# Editing a minibinder against a pRiA4b ORF-3 family protein

The binder covers a surface made mostly of β-strands, with a few loop residues at its edges, on a plasmid pRiA4b ORF-3 family protein from Actinomycetospora. Small residues such as glycine, alanine and threonine mingle there with leucines and valines. The binder is a 63-residue miniprotein with three helices.

Target sequence: MRKKARRTTRTTRIHLVGLALNGVEPPVTRSLELAADTDLEDLHLVLQAAMGWSNSHLHEFEVGGVTYGEPEGDEMEDEAGVRLSSLVEVGGTLTYTYDYGDLWGHTLTVLALSEPEPGVTYPRLVSAAGACPPEDCGGPMGYADLLAALRDPDDASHDEVVDWLGADFDPADPQREQLEQALAAQAWTPLGS

Starting binder: QDDADEREELIERALEAFMRRLNEASGASSSDAFERRAERALLFFEDMSIEQLIEVLALLAEQ

Backbone model:
Amino acid sequence: MRKKARRTTRTTRIHLVGLALNGVEPPVTRSLELAADTDLEDLHLVLQAAMGWSNSHLHEFEVGGVTYGEPEGDEMEDEAGVRLSSLVEVGGTLTYTYDYGDLWGHTLTVLALSEPEPGVTYPRLVSAAGACPPEDCGGPMGYADLLAALRDPDDASHDEVVDWLGADFDPADPQREQLEQALAAQAWTPLGS
Amino acid sequence: QDDADEREELIERALEAFMRRLNEASGASSSDAFERRAERALLFFEDMSIEQLIEVLALLAEQ
């Protein structure tokens, strides 16, 4: 069970960040507001929730040539305690890779900084486009093949893909309400606001 | 209709403001990296509401 330190609104700014899933069409993007002092360990959980992933695979961050994650040797820095605000400024980016088998690459961009708004719960989803691809579909190429089969009733895999995803799967629908519910598990409110 | 026109103008202004901040901070050493950041930023702004875009513009205009 993880413990969270309480924070005050004076000690943290808010990052407006954009998150893009690399190599996927139609585009899958999110934008969200999160505490600038979010460490990478917590950021991983926020990104999982914001995207719609199930946190069932390994991950890593890369920024400035340095890789962060859950350490499995000498080649990776420990993500715990490393704050997003210490790594990136406005306009800066970092890479988040989820699932070393499927290689879901994400680029996070810091779009702006703001002051926390009293009474607002963070992280807060600002915008969302595109459905999260299904887990274990073979990465961006596998997802492209899956969508092509879904669109073509004459495709040999069409019936199987329909059985898997449902005939009404819409790659453009992020299912925003589900994302907001998942993000609520990561929520905090500034102390003393 | 009028909201759609206003939104498109705000998106263009937000992108211009973001790219100006990026150019000032980085010195713009690589045009390919610059273009990829512009392309991603556009995707993010295209999904924002008018109210969100106005707020972003205000934040980017401040030093």
């Amino acid at each position: 069970m993880r413990k969270k330190a309480r924070r005050t609104t004076r000690t943290t700014r808010i990052h407006l960040v954009g998150l893009a899933l690399n190599g996927v069409e139609p585009p899958v993007t999110r934008s969200l507001e999160l505490a600038a002092d979010t460490d990478l360990e917590d950021l991983h959980l926020v990104l999982q929730a914001a995207m719609g992933w199930s946190n069932s695979h390994l991950h890593e961050f890369e920024v400035g040539g340095v890789t962060y994650g859950e350490p499995e040797g000498d080649e990776m820095e420990d993500e715990a305690g490393v704050r997003l605000s210490s790594l990136v400024e406005v306009g800066g980016t970092l890479t988040y890779t989820y699932d070393y088998g499927d290689l879901w690459g994400h680029t996070l961009t810091v779009l702006a900084l703001s002051e926390p708004e009293p009474g607002v719960t963070y992280p807060r989803l600002v915008s969302a486009a595109g459905a999260c691809p299904p887990e274990d579909c073979g990465g961006p190429m596998g997802y492209a093949d899956l969508l092509a089969a879904l669109r073509d009733p004459d495709d040999a895999s069409h019936d199987e893909v329909v059985d898997w995803l449902g005939a009404d799967f819409d790659p453009a629908d992020p299912q925003r309400e589900q994302l907001e519910q998942a993000l609520a598990a990561q929520a905090w409110t500034p102390l003393g606001s | 209709q009028d909201d759609a026109d206003e939104r498109e103008e705000l998106i263009e202004r937000a992108l211009e403001a973001f790219m100006r901040r990026l150019n000032e901070a980085s010195g713009a050493s690589s045009s390919d990296a610059f273009e990829r950041r512009a392309e991603r930023a556009l995707l993010f702004f295209e999904d924002m509401s008018i109210e969100q875009l106005i707020e972003v513009l205000a934040l980017l205009a401040e030093q």

All structures and binding effects here come from computation, and none has been measured. Each variant is compared with the working design, the best sequence up to that point.

## 1. R40I

If the binder is given R40I, it is predicted to bind the target worse. Arg40, on the second helix, lies against the target's Ala20 and Thr107. Isoleucine loses Ala20 and only grazes Thr107 and Thr109. Arginine's long stem can act as a packing surface, and the shorter, branched side chain probably lacks the reach to replace it.

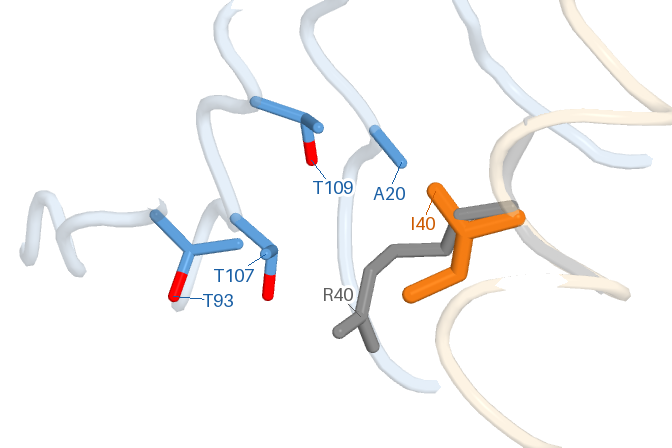
R40I near Ala20, Thr107 and Thr109, with the old side chain in gray, the new one in orange and target residues in blue. Here and below, any dashes link polar atoms that lie close in one sampled model; the text counts only contacts that most of the models share.

## 2. R40V/Q52D

R40V/Q52D against the working design: predicted binding is much weaker. Valine gives up the target's Ala20 and Thr107 and just brushes Thr109. On the third helix, Asp52 still rests against the target's Val126 but lacks the hydrogen bond that Gln52 makes to its backbone. Aspartate is shorter and has no amide to donate that bond. Either edit could contribute to the drop.

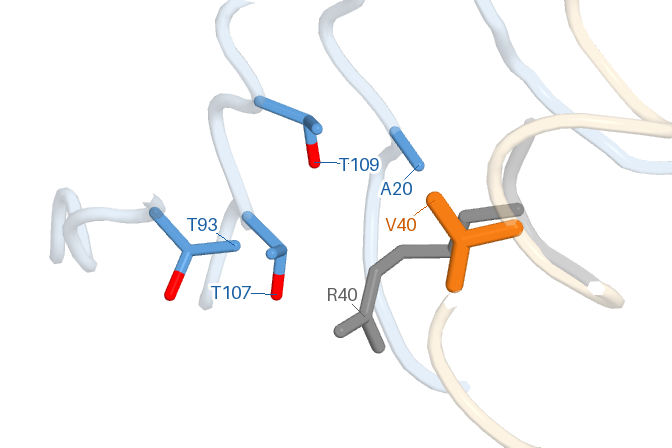
R40V with the target's Ala20, Thr93, Thr107 and Thr109.

## 3. L43I/E55D

Between L43I/E55D and the working design, the predicted binding advantage goes to the working design. Leu43, on the second helix, nestles against the target's Pro27 and Thr29, whereas isoleucine, which branches closer to the backbone, keeps only a light touch on Thr29. Neither glutamate nor aspartate at binder position 55 holds a lasting contact. Poorer packing at 43 is the visible explanation, although the edits are not separated.

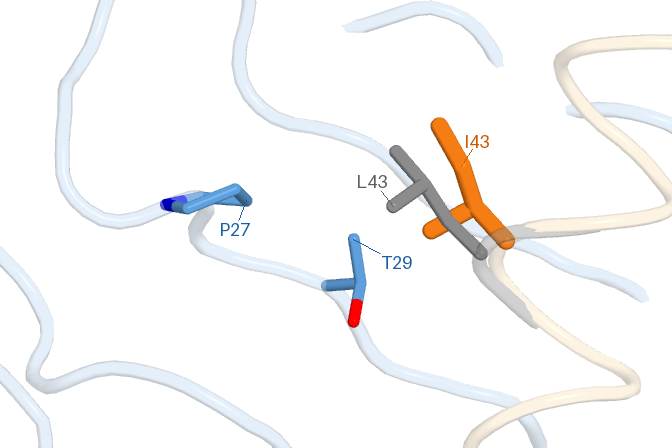
L43I beside the target's Pro27 and Thr29.

## 4. F18Y

What F18Y does to predicted binding is reduce it. Phe18, on the first helix, sits against the target's Gly91 and Leu111. Tyrosine keeps Leu111 but loses Gly91, and a new contact between the binder's Val56 and the target's Leu16 does not compensate. Glycine leaves room for a ring to approach the backbone closely, and the added hydroxyl may disturb that fit.

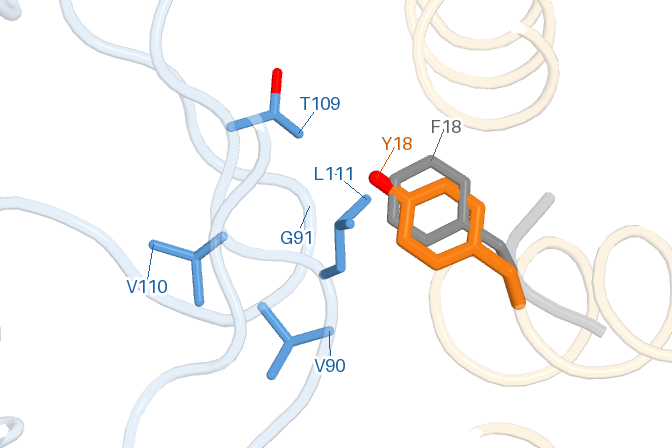
F18Y among target residues including Gly91, Thr109 and Leu111.

## 5. F44M

For the F44M variant, the interface is expected to bind worse. Phe44, on the second helix, spreads across the target's Gly18, Leu19, Ala20, Thr29 and Leu111. Methionine stays with Gly18, Leu19 and Ala20 only. The binder's Leu43 also leaves Thr29 and its Leu59 leaves Ala112, while Arg37 settles against Gly91. A narrow, flexible chain seems a poor substitute for a broad ring on this patch.

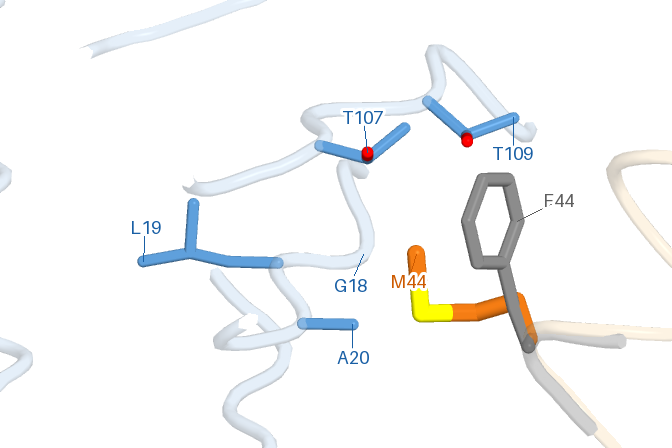
F44M near the target's Gly18, Leu19 and Ala20, with the old binder laid onto the new pose.

## 6. R40Q/F45Y

Given R40Q/F45Y, the binder is predicted to bind far worse. Gln40 retains the target's Thr107 but, like isoleucine and valine, misses Ala20. Binder position 45 skims the target's Leu111 with either ring. The contact lost at 40 fits the earlier variants but hardly explains so large a drop, and the tyrosine may carry a cost of its own.

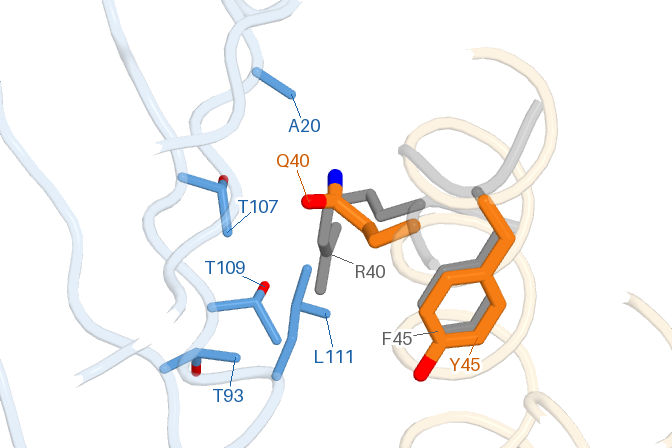
R40Q/F45Y with target residues including Ala20, Thr107 and Leu111.

## 7. F18L

F18L against the working design: weaker in the prediction. Leucine keeps the target's Leu111 and loses Gly91, just as tyrosine does. The binder's Arg37 also loses its hydrogen bond to the Gly91 backbone. Since both a smaller aliphatic group and a hydroxylated ring fall short, the site appears to favor phenylalanine's particular shape.

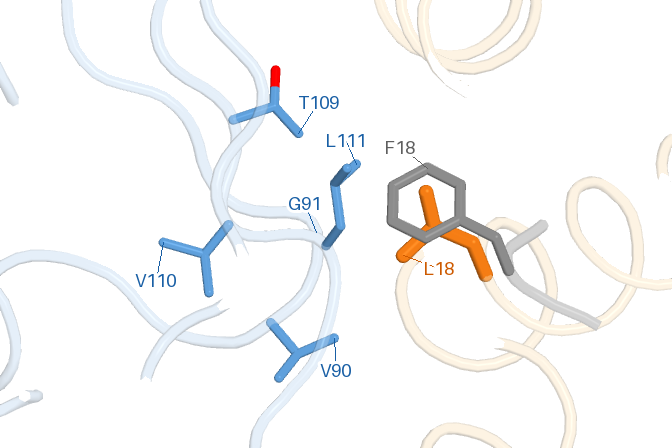
F18L among target residues including Val90, Gly91 and Leu111.

## 8. R37E/L59F

Comparing R37E/L59F with the working design, the computed binding advantage stays with the working design. Arg37, on the second helix, hydrogen bonds to the backbone of the target's Gly91, and glutamate bonds to Thr109 instead. On the third helix, Phe59 keeps the target's Ala112 but trades Ser114 for Leu113. The binder's Arg21 also gains contact with Val90. The new contacts apparently do not repay the old ones, though neither edit can be singled out.

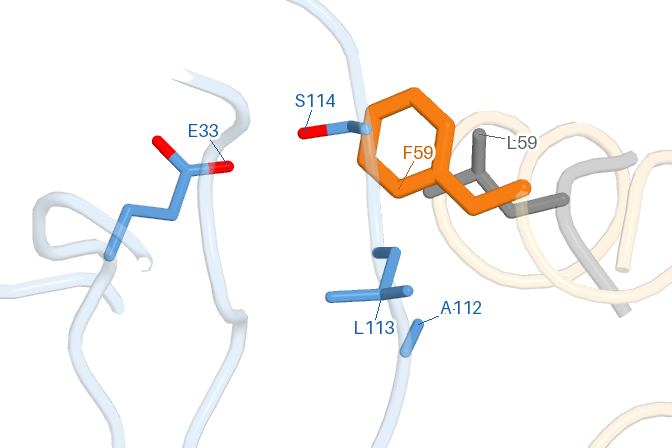
L59F near the target's Ala112, Leu113 and Ser114.

## 9. R37L

The expected effect of R37L is to reduce binding. Leucine cannot donate arginine's hydrogen bond to the Gly91 backbone, and it makes only glancing contact with the target's Gly91, Thr93 and Thr109. With glutamate also lacking that bond, the result suggests that this position benefits from a long hydrogen-bond donor.

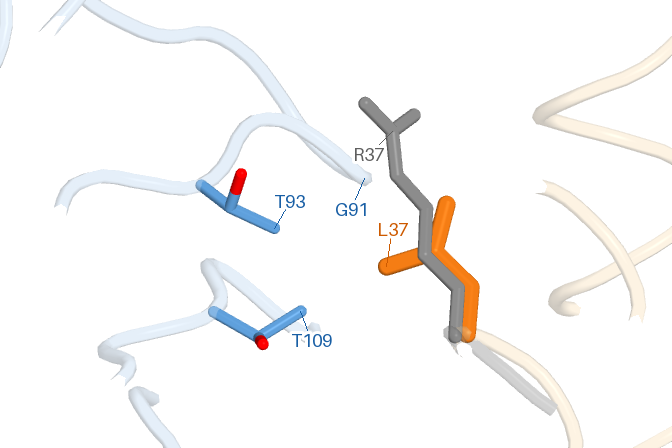
R37L facing the target's Gly91, Thr93 and Thr109.

## 10. L22V/L60I

With L22V/L60I, the interface is predicted to bind better. Val22, on the first helix, touches the target's Gly91 as leucine does. Ile60, on the third, adds a faint contact with Ala112 to the existing one with Leu111. The binder's Val56 now meets the target's Leu16, while Leu59 leaves Ala112. The helices may be seated a little differently, but these modest shifts do not show which edit helps. Both are carried into the working design.

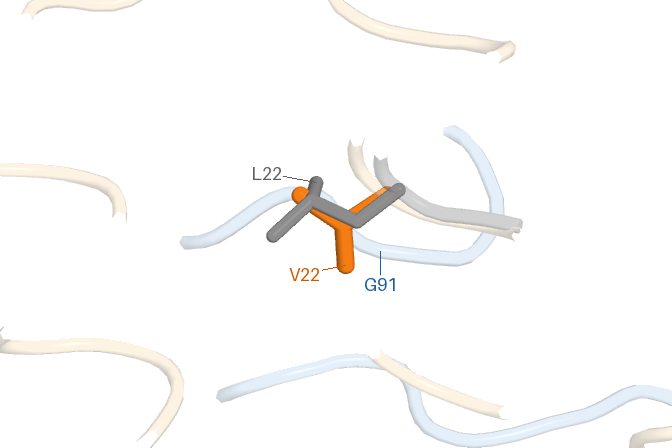
L22V next to the target's Gly91.

## 11. R21V

If the binder receives R21V, it is predicted to bind better. Arg21, on the first helix, scarcely reaches the target's Val90, whereas valine sits firmly against it. A compact nonpolar side chain plausibly suits this hydrophobic neighbor better than a flexible, charged one. R21V joins L22V and L60I in the working design.

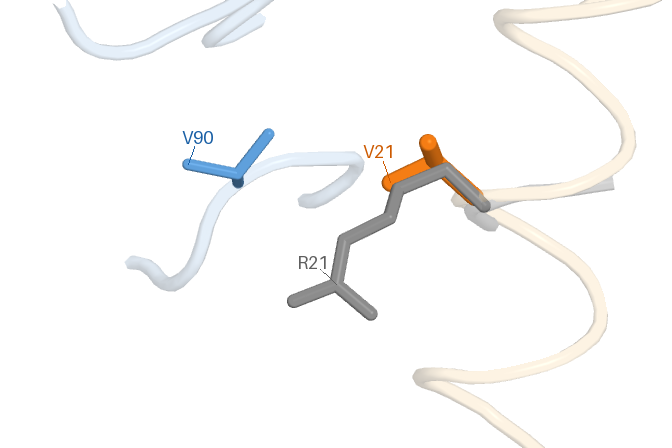
R21V alongside the target's Val90.

## 12. I60H

I60H against the working design: modelled binding is far weaker. Histidine replaces isoleucine's light contacts with the target's Leu111 and Ala112 with a hydrogen bond to the Leu111 backbone. Meanwhile the binder's Val56 loses Leu16, and its Gln63 loses Val90 and Ala112. Accommodating the polar ring may displace this end of the binder, costing more than the new bond returns.

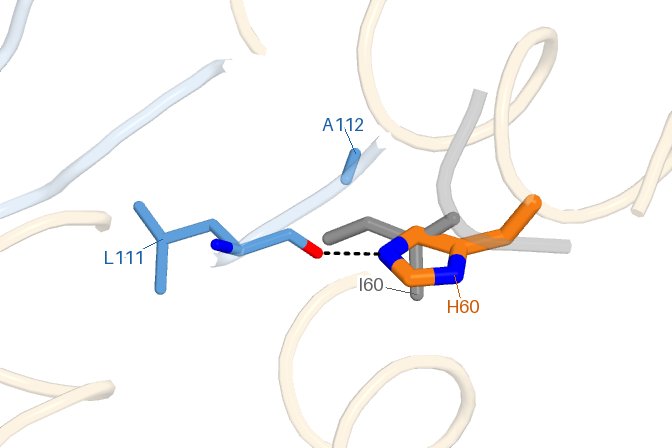
I60H near the target's Leu111 and Ala112.

## 13. S29K/M48F

Between S29K/M48F and the working design, predicted binding favors the working design by a wide margin. Both edits fall in binder loops, and position 29 stays clear of the target either way. Phe48 extends methionine's contact with the target's Val126 to Ser31 and Ser127. Elsewhere, the binder's Phe18 trades Thr109 for Val90, Val22 leaves Gly91, and Arg40 takes over Thr93 from Arg37. The bulkier ring may shift the binder off its seat, but an effect of the lysine cannot be excluded.

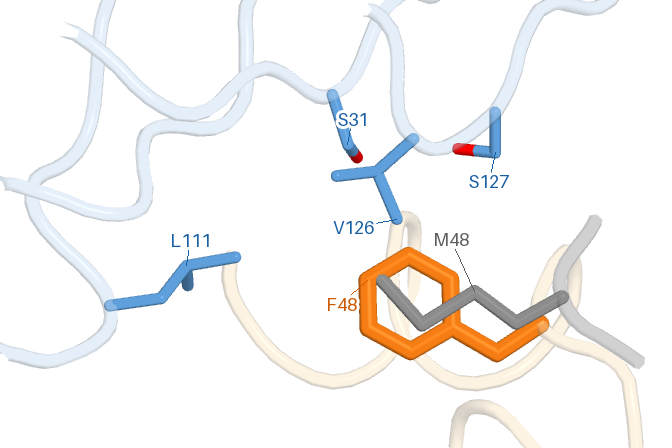
M48F with the target's Ser31, Leu111, Val126 and Ser127.

## 14. F18L/Q52I

What F18L/Q52I does to computed binding is reduce it sharply. Leu18 keeps the target's Leu111 but loses Gly91 and Thr109. Ile52 stays against Val126 without glutamine's hydrogen bond. The binder's Arg37, Arg40 and Leu43 also lose their packing with Thr93, Ala20 and Thr29, respectively. F18L alone costs less in an earlier background, which suggests that Gln52 matters too, though it is never edited on its own.

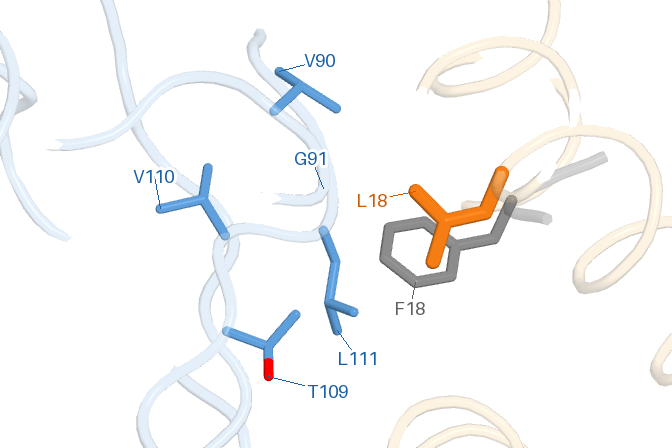
F18L with target residues including Gly91, Thr109 and Leu111.

## 15. V22M

For the V22M variant, the interface is expected to bind about the same. Methionine meets the target's Gly91 as valine does, and a new contact between the binder's Ala25 and the target's Glu89 brings no clear benefit. The position seems to tolerate nonpolar side chains of different lengths. The working design keeps valine.

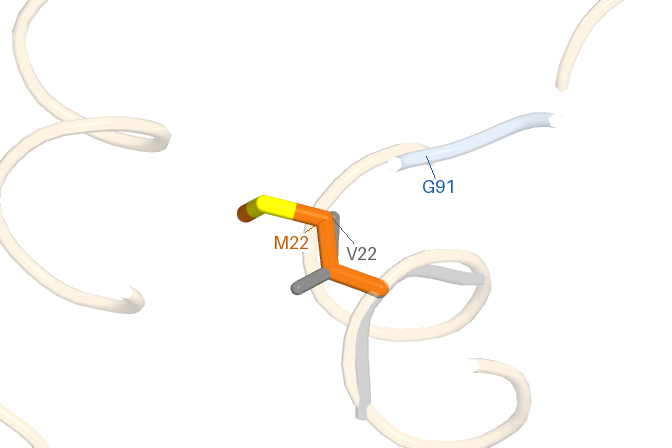
V22M next to the target's Gly91.

## The resulting design

The best design overall carries R21V, L22V and L60I. It is predicted to bind far better than the starting sequence, and its modelled interface is a confident one.

Final binder: QDDADEREELIERALEAFMRVVNEASGASSSDAFERRAERALLFFEDMSIEQLIEVLALIAEQ

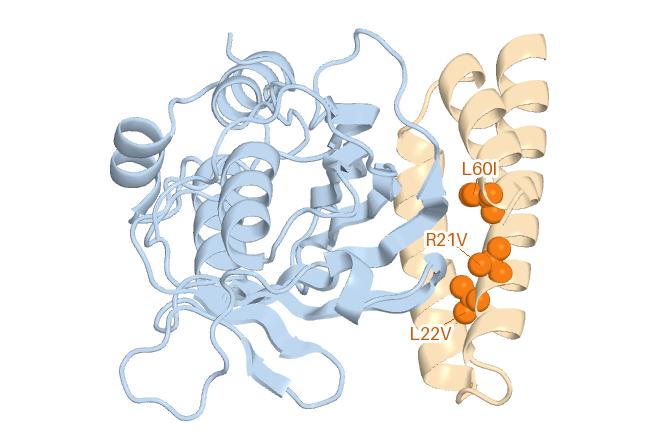
The whole final complex, with the target in pale blue, the binder in pale orange and the side chains that differ from the start as orange spheres.

## What this target wants

The predictions favor phenylalanine at binder positions 18 and 44, the first against the target's Gly91, Thr109 and Leu111, the second across Gly18 to Ala20, Thr29 and Leu111. They favor arginine at 37, to bond with the Gly91 backbone, and at 40, to reach Ala20 and Thr107. Paired edits give less direct support for Leu43 against Pro27 and Thr29, and for Met48 and the hydrogen-bonding Gln52 at Val126. The binder's Asp47 also bonds to Thr29, but is untested.

Around these anchors, the predictions favor nonpolar side chains: valine at 21 against the target's Val90, valine or methionine at 22, and isoleucine at 60, whose benefit is seen only together with Val22. The binder's Glu55 remains near the like-charged Glu117 of the target, and removing that charge is unexplored.

The changes to avoid, by these predictions, are shortening Arg37 or Arg40, replacing Phe18 or Phe44, and placing histidine at 60. An added contact or hydrogen bond is no assurance of better predicted binding when neighboring contacts give way.